Interviewer: How does this starting nanobody sit on its target, a helix-hairpin-helix DNA-binding motif class 1 domain-containing protein from Thioalkalivibrio?

Target: MALGLSLGSPVTAGEQVPVNVNSAPLEELVTLSNVGEVTARAILEHREEHGDFESVQALTEVSGIGERTVEMNLDRIELE

Starting binder: EVQLVESGGGLVQPGRSLTLSCAASGFTIDGRFAGWYRQAPGKQRELVAAIFRRNTIYADSVKGRFTISRDNAKNSIYLQMNSLRPEDTALYYCAISDRPGGFISGSGGFDYWGQGTQVTVSS

Computed backbone of the complex, before any changes:
């Protein structure tokens, strides 16, 4: 039984797997730079309370996410 | 051999519109970060708007009035400026980068810059 575990090679920063912030589960959200488990749960809570993010800058409404975090992840964030 | 050529600046009255264009050559803009910065006399250069794929970021002072867009087929980036105000008067620069950087919070992070196009909004 392979529990594994972090199985793939790390992806380079500019080519990382996109993350849909309106549908991704916790384990995908935590892969965003400067987004840990607490902030990722805050994203999930925001989705439940306020619905889909309509822009990447709307992520700054989430506690723990500032413009720098959006900037760092601009190449990975998807809304659709 | 990378070139960025801005165009579309000029003198306009308050409340009018302009469209700035930035034609890139020597590389493709697809997969790269692009942005518009501006610098008014006596002020530091500031980010106006940035785009990566469908993701856009705007300075608070221009949200709702300006729209950045990209046309990969024409290898060009645009800035539609509506409801222009005198405080939008500045030299506008197009910039391109291979990677994210401090472009939101400052003038750094972009690898290539154009020469700039002047926008003057005056009665």
């Amino acid at each position: 039984m392979a529990l594994g575990l972090s199985l793939g090679s790390p992806v380079t920063a500019g080519e990382q797997v996109p993350v849909n912030v309106n549908s991704a589960p916790l384990e995908e959200l935590v892969t965003l730079s400067n987004v840990g488990e607490v902030t990722a749960r805050a994203i999930l809570e925001h989705r439940e309370e306020h619905g889909d993010f309509e822009s990447v800058q709307a992520l700054t409404e989430v506690s723990g996410i500032g413009e720098r975090t959006v900037e760092m992840n601009l190449d990975r964030i998807e809304l659709e | 051999e990378v070139q960025l050529v801005e165009s579309g600046g000029g003198l306009v009255q308050p409340g009018r519109s302009l469209t700035l264009s930035c034609a890139a050559s020597g590389f493709t803009i697809d997969g790269r970060f692009a942005g518009w910065y501006r610098q008014a006399p006596g002020k530091q250069r500031e980010l106006v708007a940035a785009i990566f794929r469908r993701n856009t970021i705007y300075a608070d002072s221009v949200k709702g009035r300006f729209t950045i867009s990209r046309d990969n087929a024409k290898n060009s980036i645009y800035l539609q400026m509506n409801s222009l105000r005198p405080e939008d008067t500045a030299l506008y620069y197009c910039a391109i980068s291979d990677r994210p950087g401090g472009f939101i919070s400052g003038s750094g992070g972009f690898d290539y810059w154009g020469q700039g196009t002047q926008v003057t909004v005056s009665s």

Designer: Numbering each chain sequentially, binder Phe33 in CDR1 and Phe52 in CDR2 rest against target Leu74 and Asp75. In CDR2, Asn55 hydrogen-bonds to the target backbone, Ile57 meets target Gln57 and Leu74, and Arg54 pairs with target Glu80. CDR3 reaches target Glu71. All structures and outcomes here are computed rather than measured, and may be mistaken.

Interviewer: What happens with binder Ile57 to Val and Ile104 to Ala?

Designer: Predicted affinity rises sharply, and both carry forward. The binder shifts, with Val57 against target Glu67, Val70, Glu71 and Leu74. CDR3 position 104 releases Glu71, which framework Tyr37 and Leu47 now engage, and binder Asp60 escapes the like charge of Glu67. Neither substitution can be credited alone.

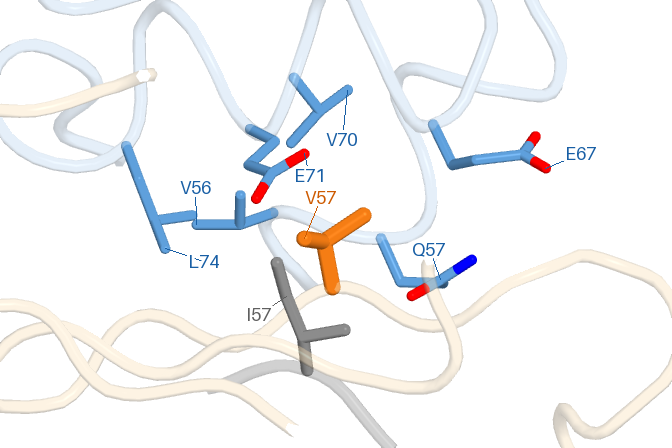
Ile57 to Val, with the old side chain gray, the new orange, and target residues including Val70 and Leu74 blue. Only one of the repeated predictions is pictured each time, with dashes for its possible hydrogen bonds; a bond that most other predictions lack is treated as absent in the text.

Interviewer: And Phe52 to Arg with Val57 to Phe?

Designer: The modelled interface deteriorates severely, leaving no reliable placement. Both original side chains touch target Leu74, so adding charge and bulk may disrupt that nonpolar contact.

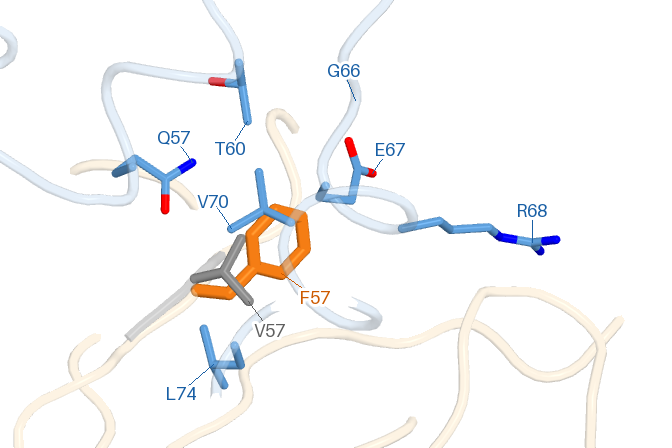
Val57 to Phe, overlaid on the earlier pose, near target Glu67, Val70 and Leu74.

Interviewer: What about Val57 to Thr with Phe103 to Leu?

Designer: That is computed to be very unfavorable, and the binding position becomes uncertain. CDR3's Phe103 has no stable contact to lose, so I suspect threonine's hydroxyl beside nonpolar target Val70 and Leu74.

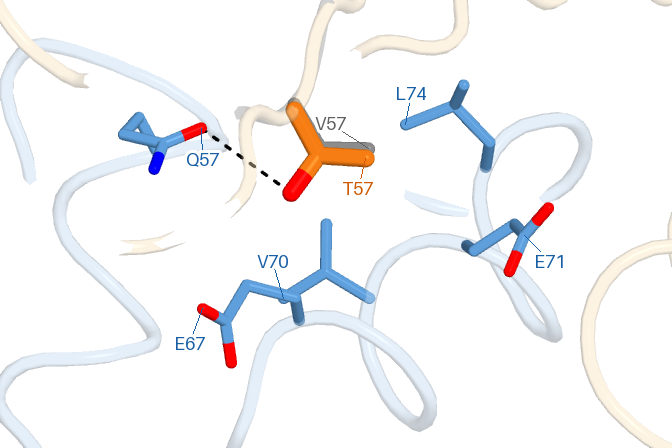
Val57 to Thr beside target Val70, Glu71 and Leu74.

Interviewer: How does Phe33 to Leu fare with Val57 to Phe?

Designer: Predicted affinity falls steeply. Position 33 trades target Asp75 for Leu74, while Phe57 gains target Gln57 and Thr60 but loses Glu71. The binder moves, perhaps to accommodate the ring, and its Asn55 loses a hydrogen bond to Leu74's backbone.

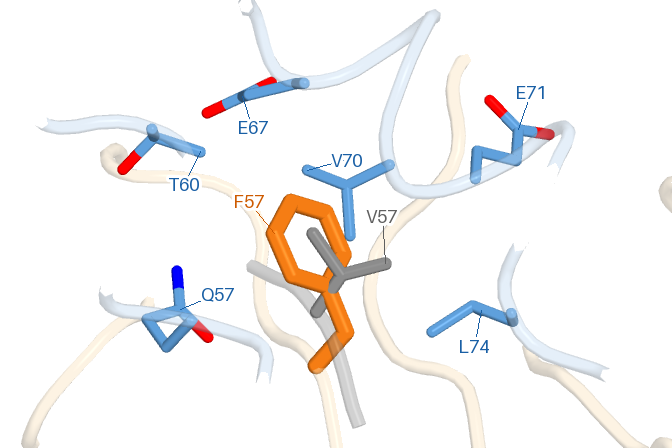
Val57 to Phe among target Gln57, Thr60, Glu67 and Leu74.

Interviewer: Ile51 to Met and Phe103 to Arg?

Designer: Predicted affinity is essentially unchanged, so neither is kept. CDR2 position 51 only grazes target Leu74 either way, and neither side chain at 103 holds a contact, which probably explains the tolerance.

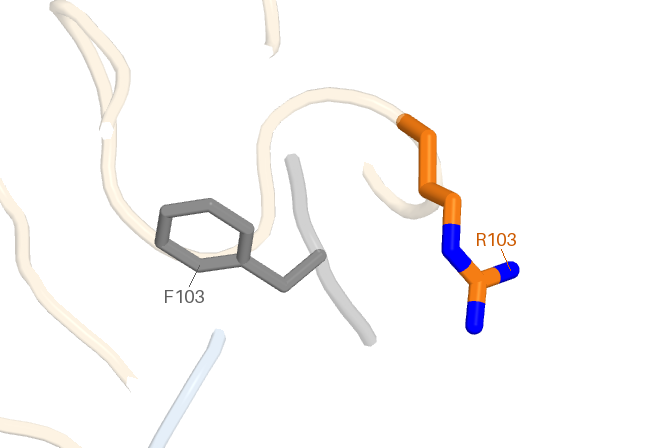
Phe103 to Arg, with the old binder overlaid on the new pose.

Interviewer: What follows from Phe33 to Arg and Val57 to Ala?

Designer: The pair is computed to be strongly unfavorable, with no dependable pose. Alanine may underfill valine's place on the target helix, while arginine removes the ring against target Asp75.

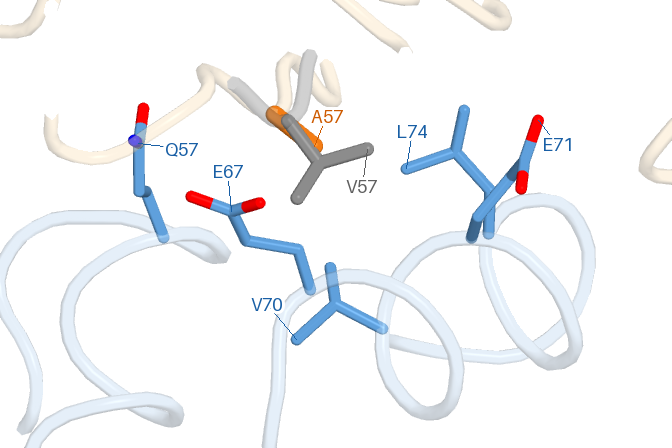
Val57 to Ala near target Glu67, Val70 and Leu74.

Interviewer: And Phe33 to Tyr with Asn55 to His?

Designer: The modelled interface deteriorates badly, and no convincing arrangement emerges. Asn55 hydrogen-bonds to the backbone of target Leu74 and Ile77, a geometry histidine may not reproduce. The added hydroxyl at 33 could also contribute.

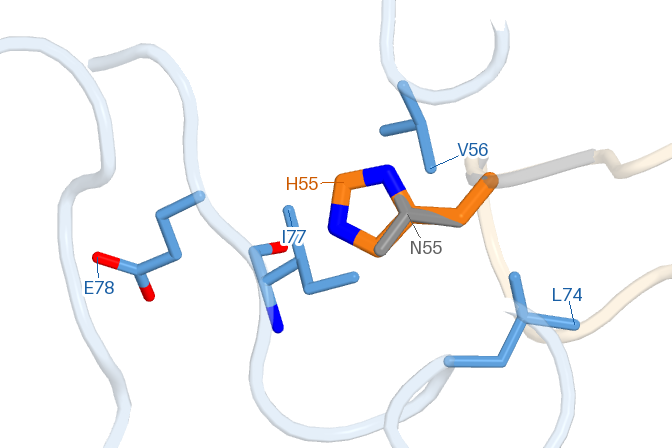
Asn55 to His, overlaid on the earlier pose, near target Val56, Leu74 and Ile77.

Interviewer: In CDR3, what about Pro100 to Leu and Gly101 to Ser?

Designer: Predicted affinity falls. Leucine loses proline's contact with target Asp75, and serine only brushes that residue, although binder Phe103 gains target Glu71. Replacing proline and glycine may alter the loop's preferred shape.

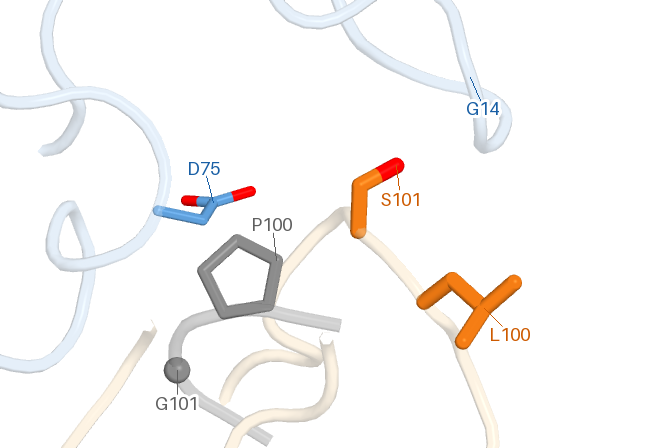
Pro100 to Leu and Gly101 to Ser near target Gly14 and Asp75, with the old binder overlaid on the new pose.

Interviewer: What does Phe110 to Tyr do?

Designer: The modelled interface improves, making this the best design so far. This CDR3 phenylalanine has no lasting target contact, whereas tyrosine lies against target Glu71 and hydrogen-bonds to it. The hydroxyl, a good donor for a carboxylate, is the likely reason.

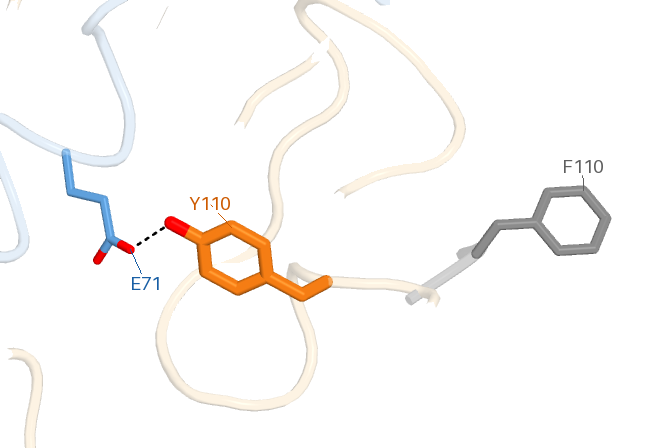
Phe110 to Tyr beside target Glu71, with the old binder overlaid on the new pose.

Interviewer: Ala50 to Leu with Ala59 to Arg, in CDR2?

Designer: Predicted affinity falls a long way, without a trustworthy pose. Ala50 sits against target Glu71, where leucine may not fit. Ala59 only skims target Glu67, but this trial cannot clear arginine of blame.

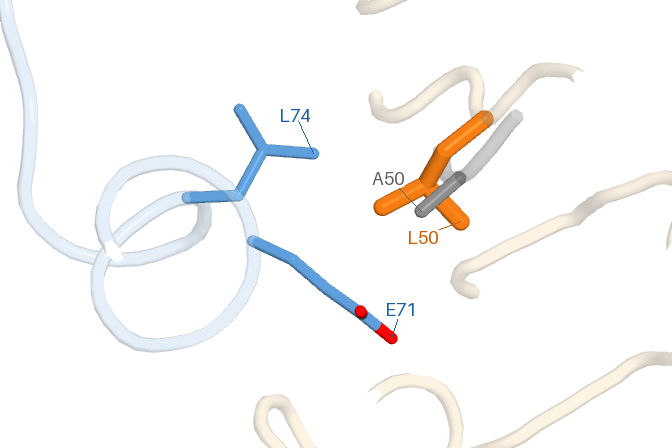
Ala50 to Leu beside target Glu71 and Leu74.

Interviewer: How about Phe52 to Ile and Thr56 to Trp?

Designer: Together they are computed to be unfavorable. Ile52 still meets target Leu74 and Asp75, and binder position 56 stays peripheral. Binder Arg53 gains a hydrogen bond to Asp75's backbone, but Tyr58 stops resting on target Gln57. A flat ring may cover this patch better than isoleucine.

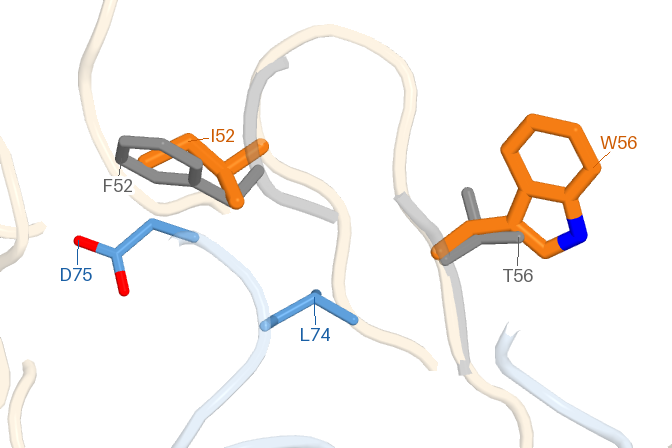
Phe52 to Ile and Thr56 to Trp, with target Leu74 and Asp75.

Interviewer: And Phe33 to Leu with Val57 to Ile?

Designer: Predicted affinity rises, and both join the best design so far. Leu33 keeps target Leu74 but gives up Asp75, which now hydrogen-bonds to binder Gly102's backbone. Ile57 retains valine's contacts and adds target Gln57, perhaps filling the site better. Binder Asp60 gains a backbone hydrogen bond to target Glu67, despite their like charges. The two substitutions' shares cannot be separated.

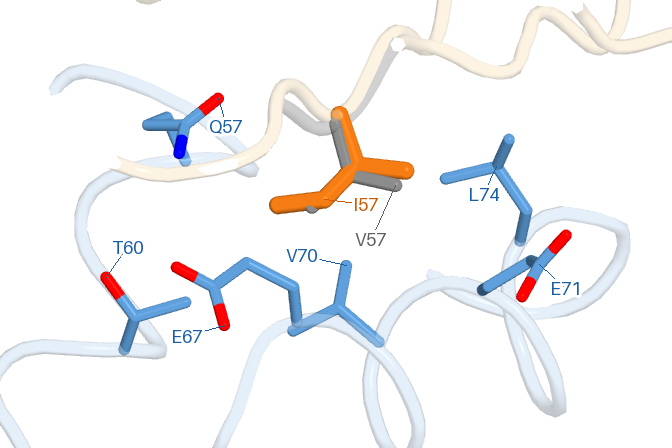
Val57 to Ile among target Gln57, Glu67, Val70 and Leu74.

Interviewer: What comes of Ile51 to Met with Phe52 to Lys?

Designer: The modelled interface deteriorates greatly. Both positions keep their target neighbors, but binder Gly102 loses its bond to target Asp75. Lysine seems the likelier cause, since Met51 is tolerated in an earlier pairing.

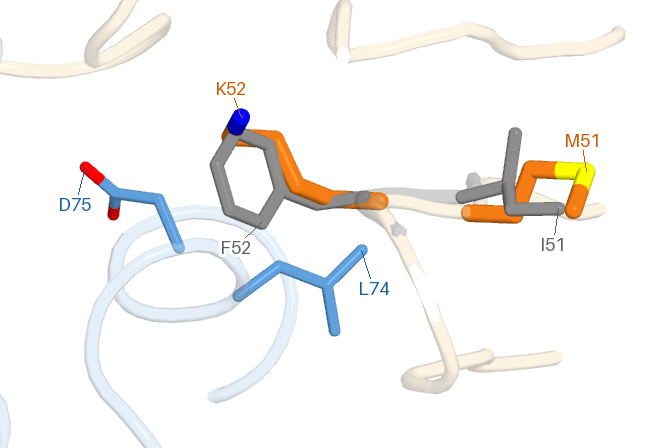
Phe52 to Lys and Ile51 to Met near target Leu74 and Asp75.

Interviewer: Ala50 to Phe and Gly108 to Gln?

Designer: This trial is computed to be highly unfavorable, leaving the pose unresolved. A ring replacing alanine probably crowds target Glu71, though changing CDR3's Gly108, which just grazes target Arg68, might matter too.

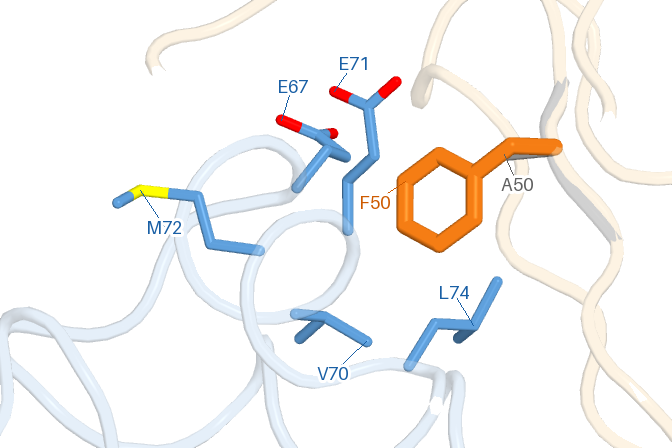
Ala50 to Phe, overlaid on the earlier pose, near target Val70, Glu71 and Leu74.

Interviewer: What about Phe52 to Arg alone?

Designer: Predicted affinity falls sharply. Arginine still touches target Leu74 and Asp75, so the contacts alone don't explain it. I infer that nonpolar cover for Leu74 matters more than a positive charge near Asp75.

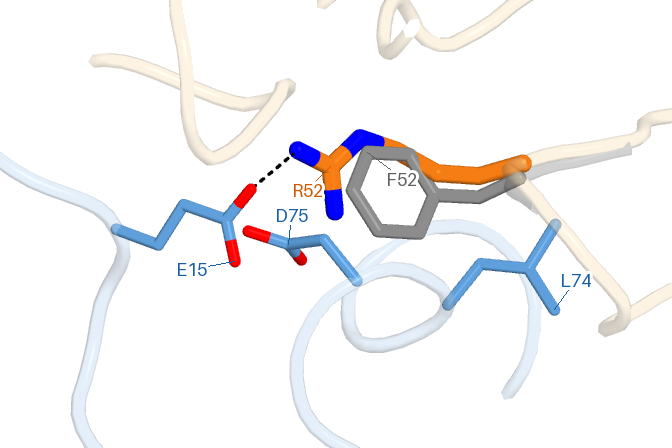
Phe52 to Arg with target Glu15, Leu74 and Asp75.

Interviewer: And Leu33 to Ile with Gly108 to Asn?

Designer: Predicted affinity holds about level, and neither is adopted. Ile33 keeps target Leu74 and adds Asp75, while position 108 remains marginal to target Arg68. Binder Asp60's charge moves away from target Glu67, without evident net benefit.

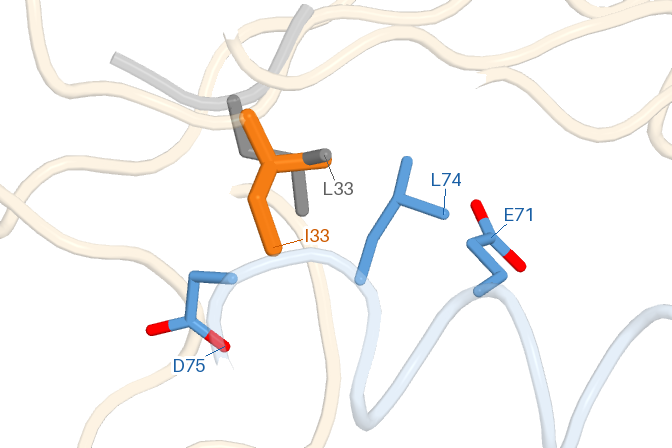
Leu33 to Ile near target Glu71, Leu74 and Asp75.

Interviewer: How do Ile57 to Leu and Tyr110 to Arg compare?

Designer: The modelled interface deteriorates. Leu57 keeps only target Val70 and Glu71, and Arg110 loses tyrosine's hold on Glu71 despite its complementary charge. Binder Tyr58 and Phe103 also lose some packing, though Tyr37 gains some. Either substitution could be responsible.

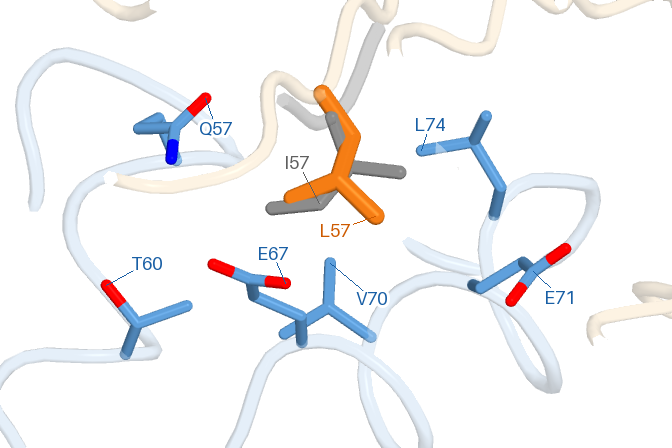
Ile57 to Leu among target Gln57, Val70, Glu71 and Leu74.

Interviewer: What about Ile57 to Phe with Gly101 to Ser?

Designer: They are computed to be unfavorable. Phe57 reaches target Thr60 but abandons Glu71 and Leu74, and Ser101 loses glycine's faint contact with target Asp75. The ring again seems a poor fit, though serine may contribute.

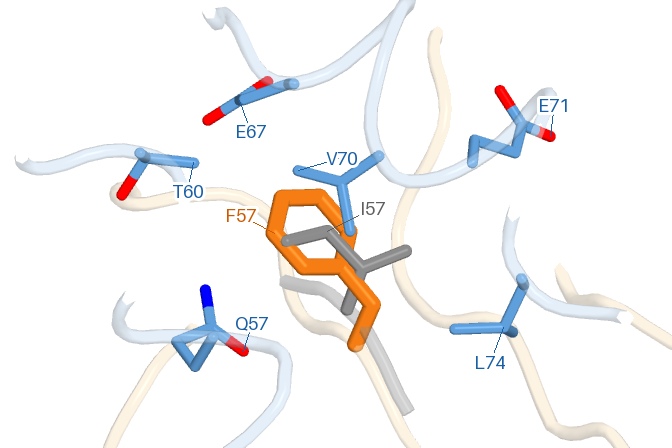
Ile57 to Phe among target Thr60, Glu67, Glu71 and Leu74.

Interviewer: Which design ranks highest overall?

Designer: The one carrying Phe33 to Leu, Ile104 to Ala and Phe110 to Tyr, with isoleucine back at 57. Its interface is confidently modelled, and its predicted affinity is far above the start's.

Its sequence: EVQLVESGGGLVQPGRSLTLSCAASGFTIDGRLAGWYRQAPGKQRELVAAIFRRNTIYADSVKGRFTISRDNAKNSIYLQMNSLRPEDTALYYCAISDRPGGFASGSGGYDYWGQGTQVTVSS

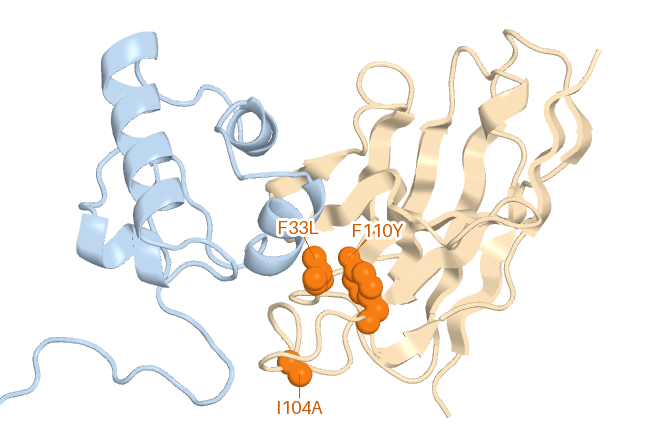
The whole complex, with the target pale blue, the binder pale orange and side chains differing from the start as orange spheres.

Interviewer: What does this target want from a binder?

Designer: The predictions favor nonpolar cover around target Leu74: phenylalanine at binder 52, leucine or isoleucine at 33, and isoleucine or valine at 57, with Asn55 bonding to the target backbone. Around target Glu71, they favor hydrogen bonds from binder Tyr37 and Tyr110, with a small alanine at 50.

They disfavor positive charge at 52, however acidic the target surface looks. Paired substitutions also suggest, less certainly, avoiding bulk at 50, histidine at 55, and aromatic, polar or very small side chains at 57.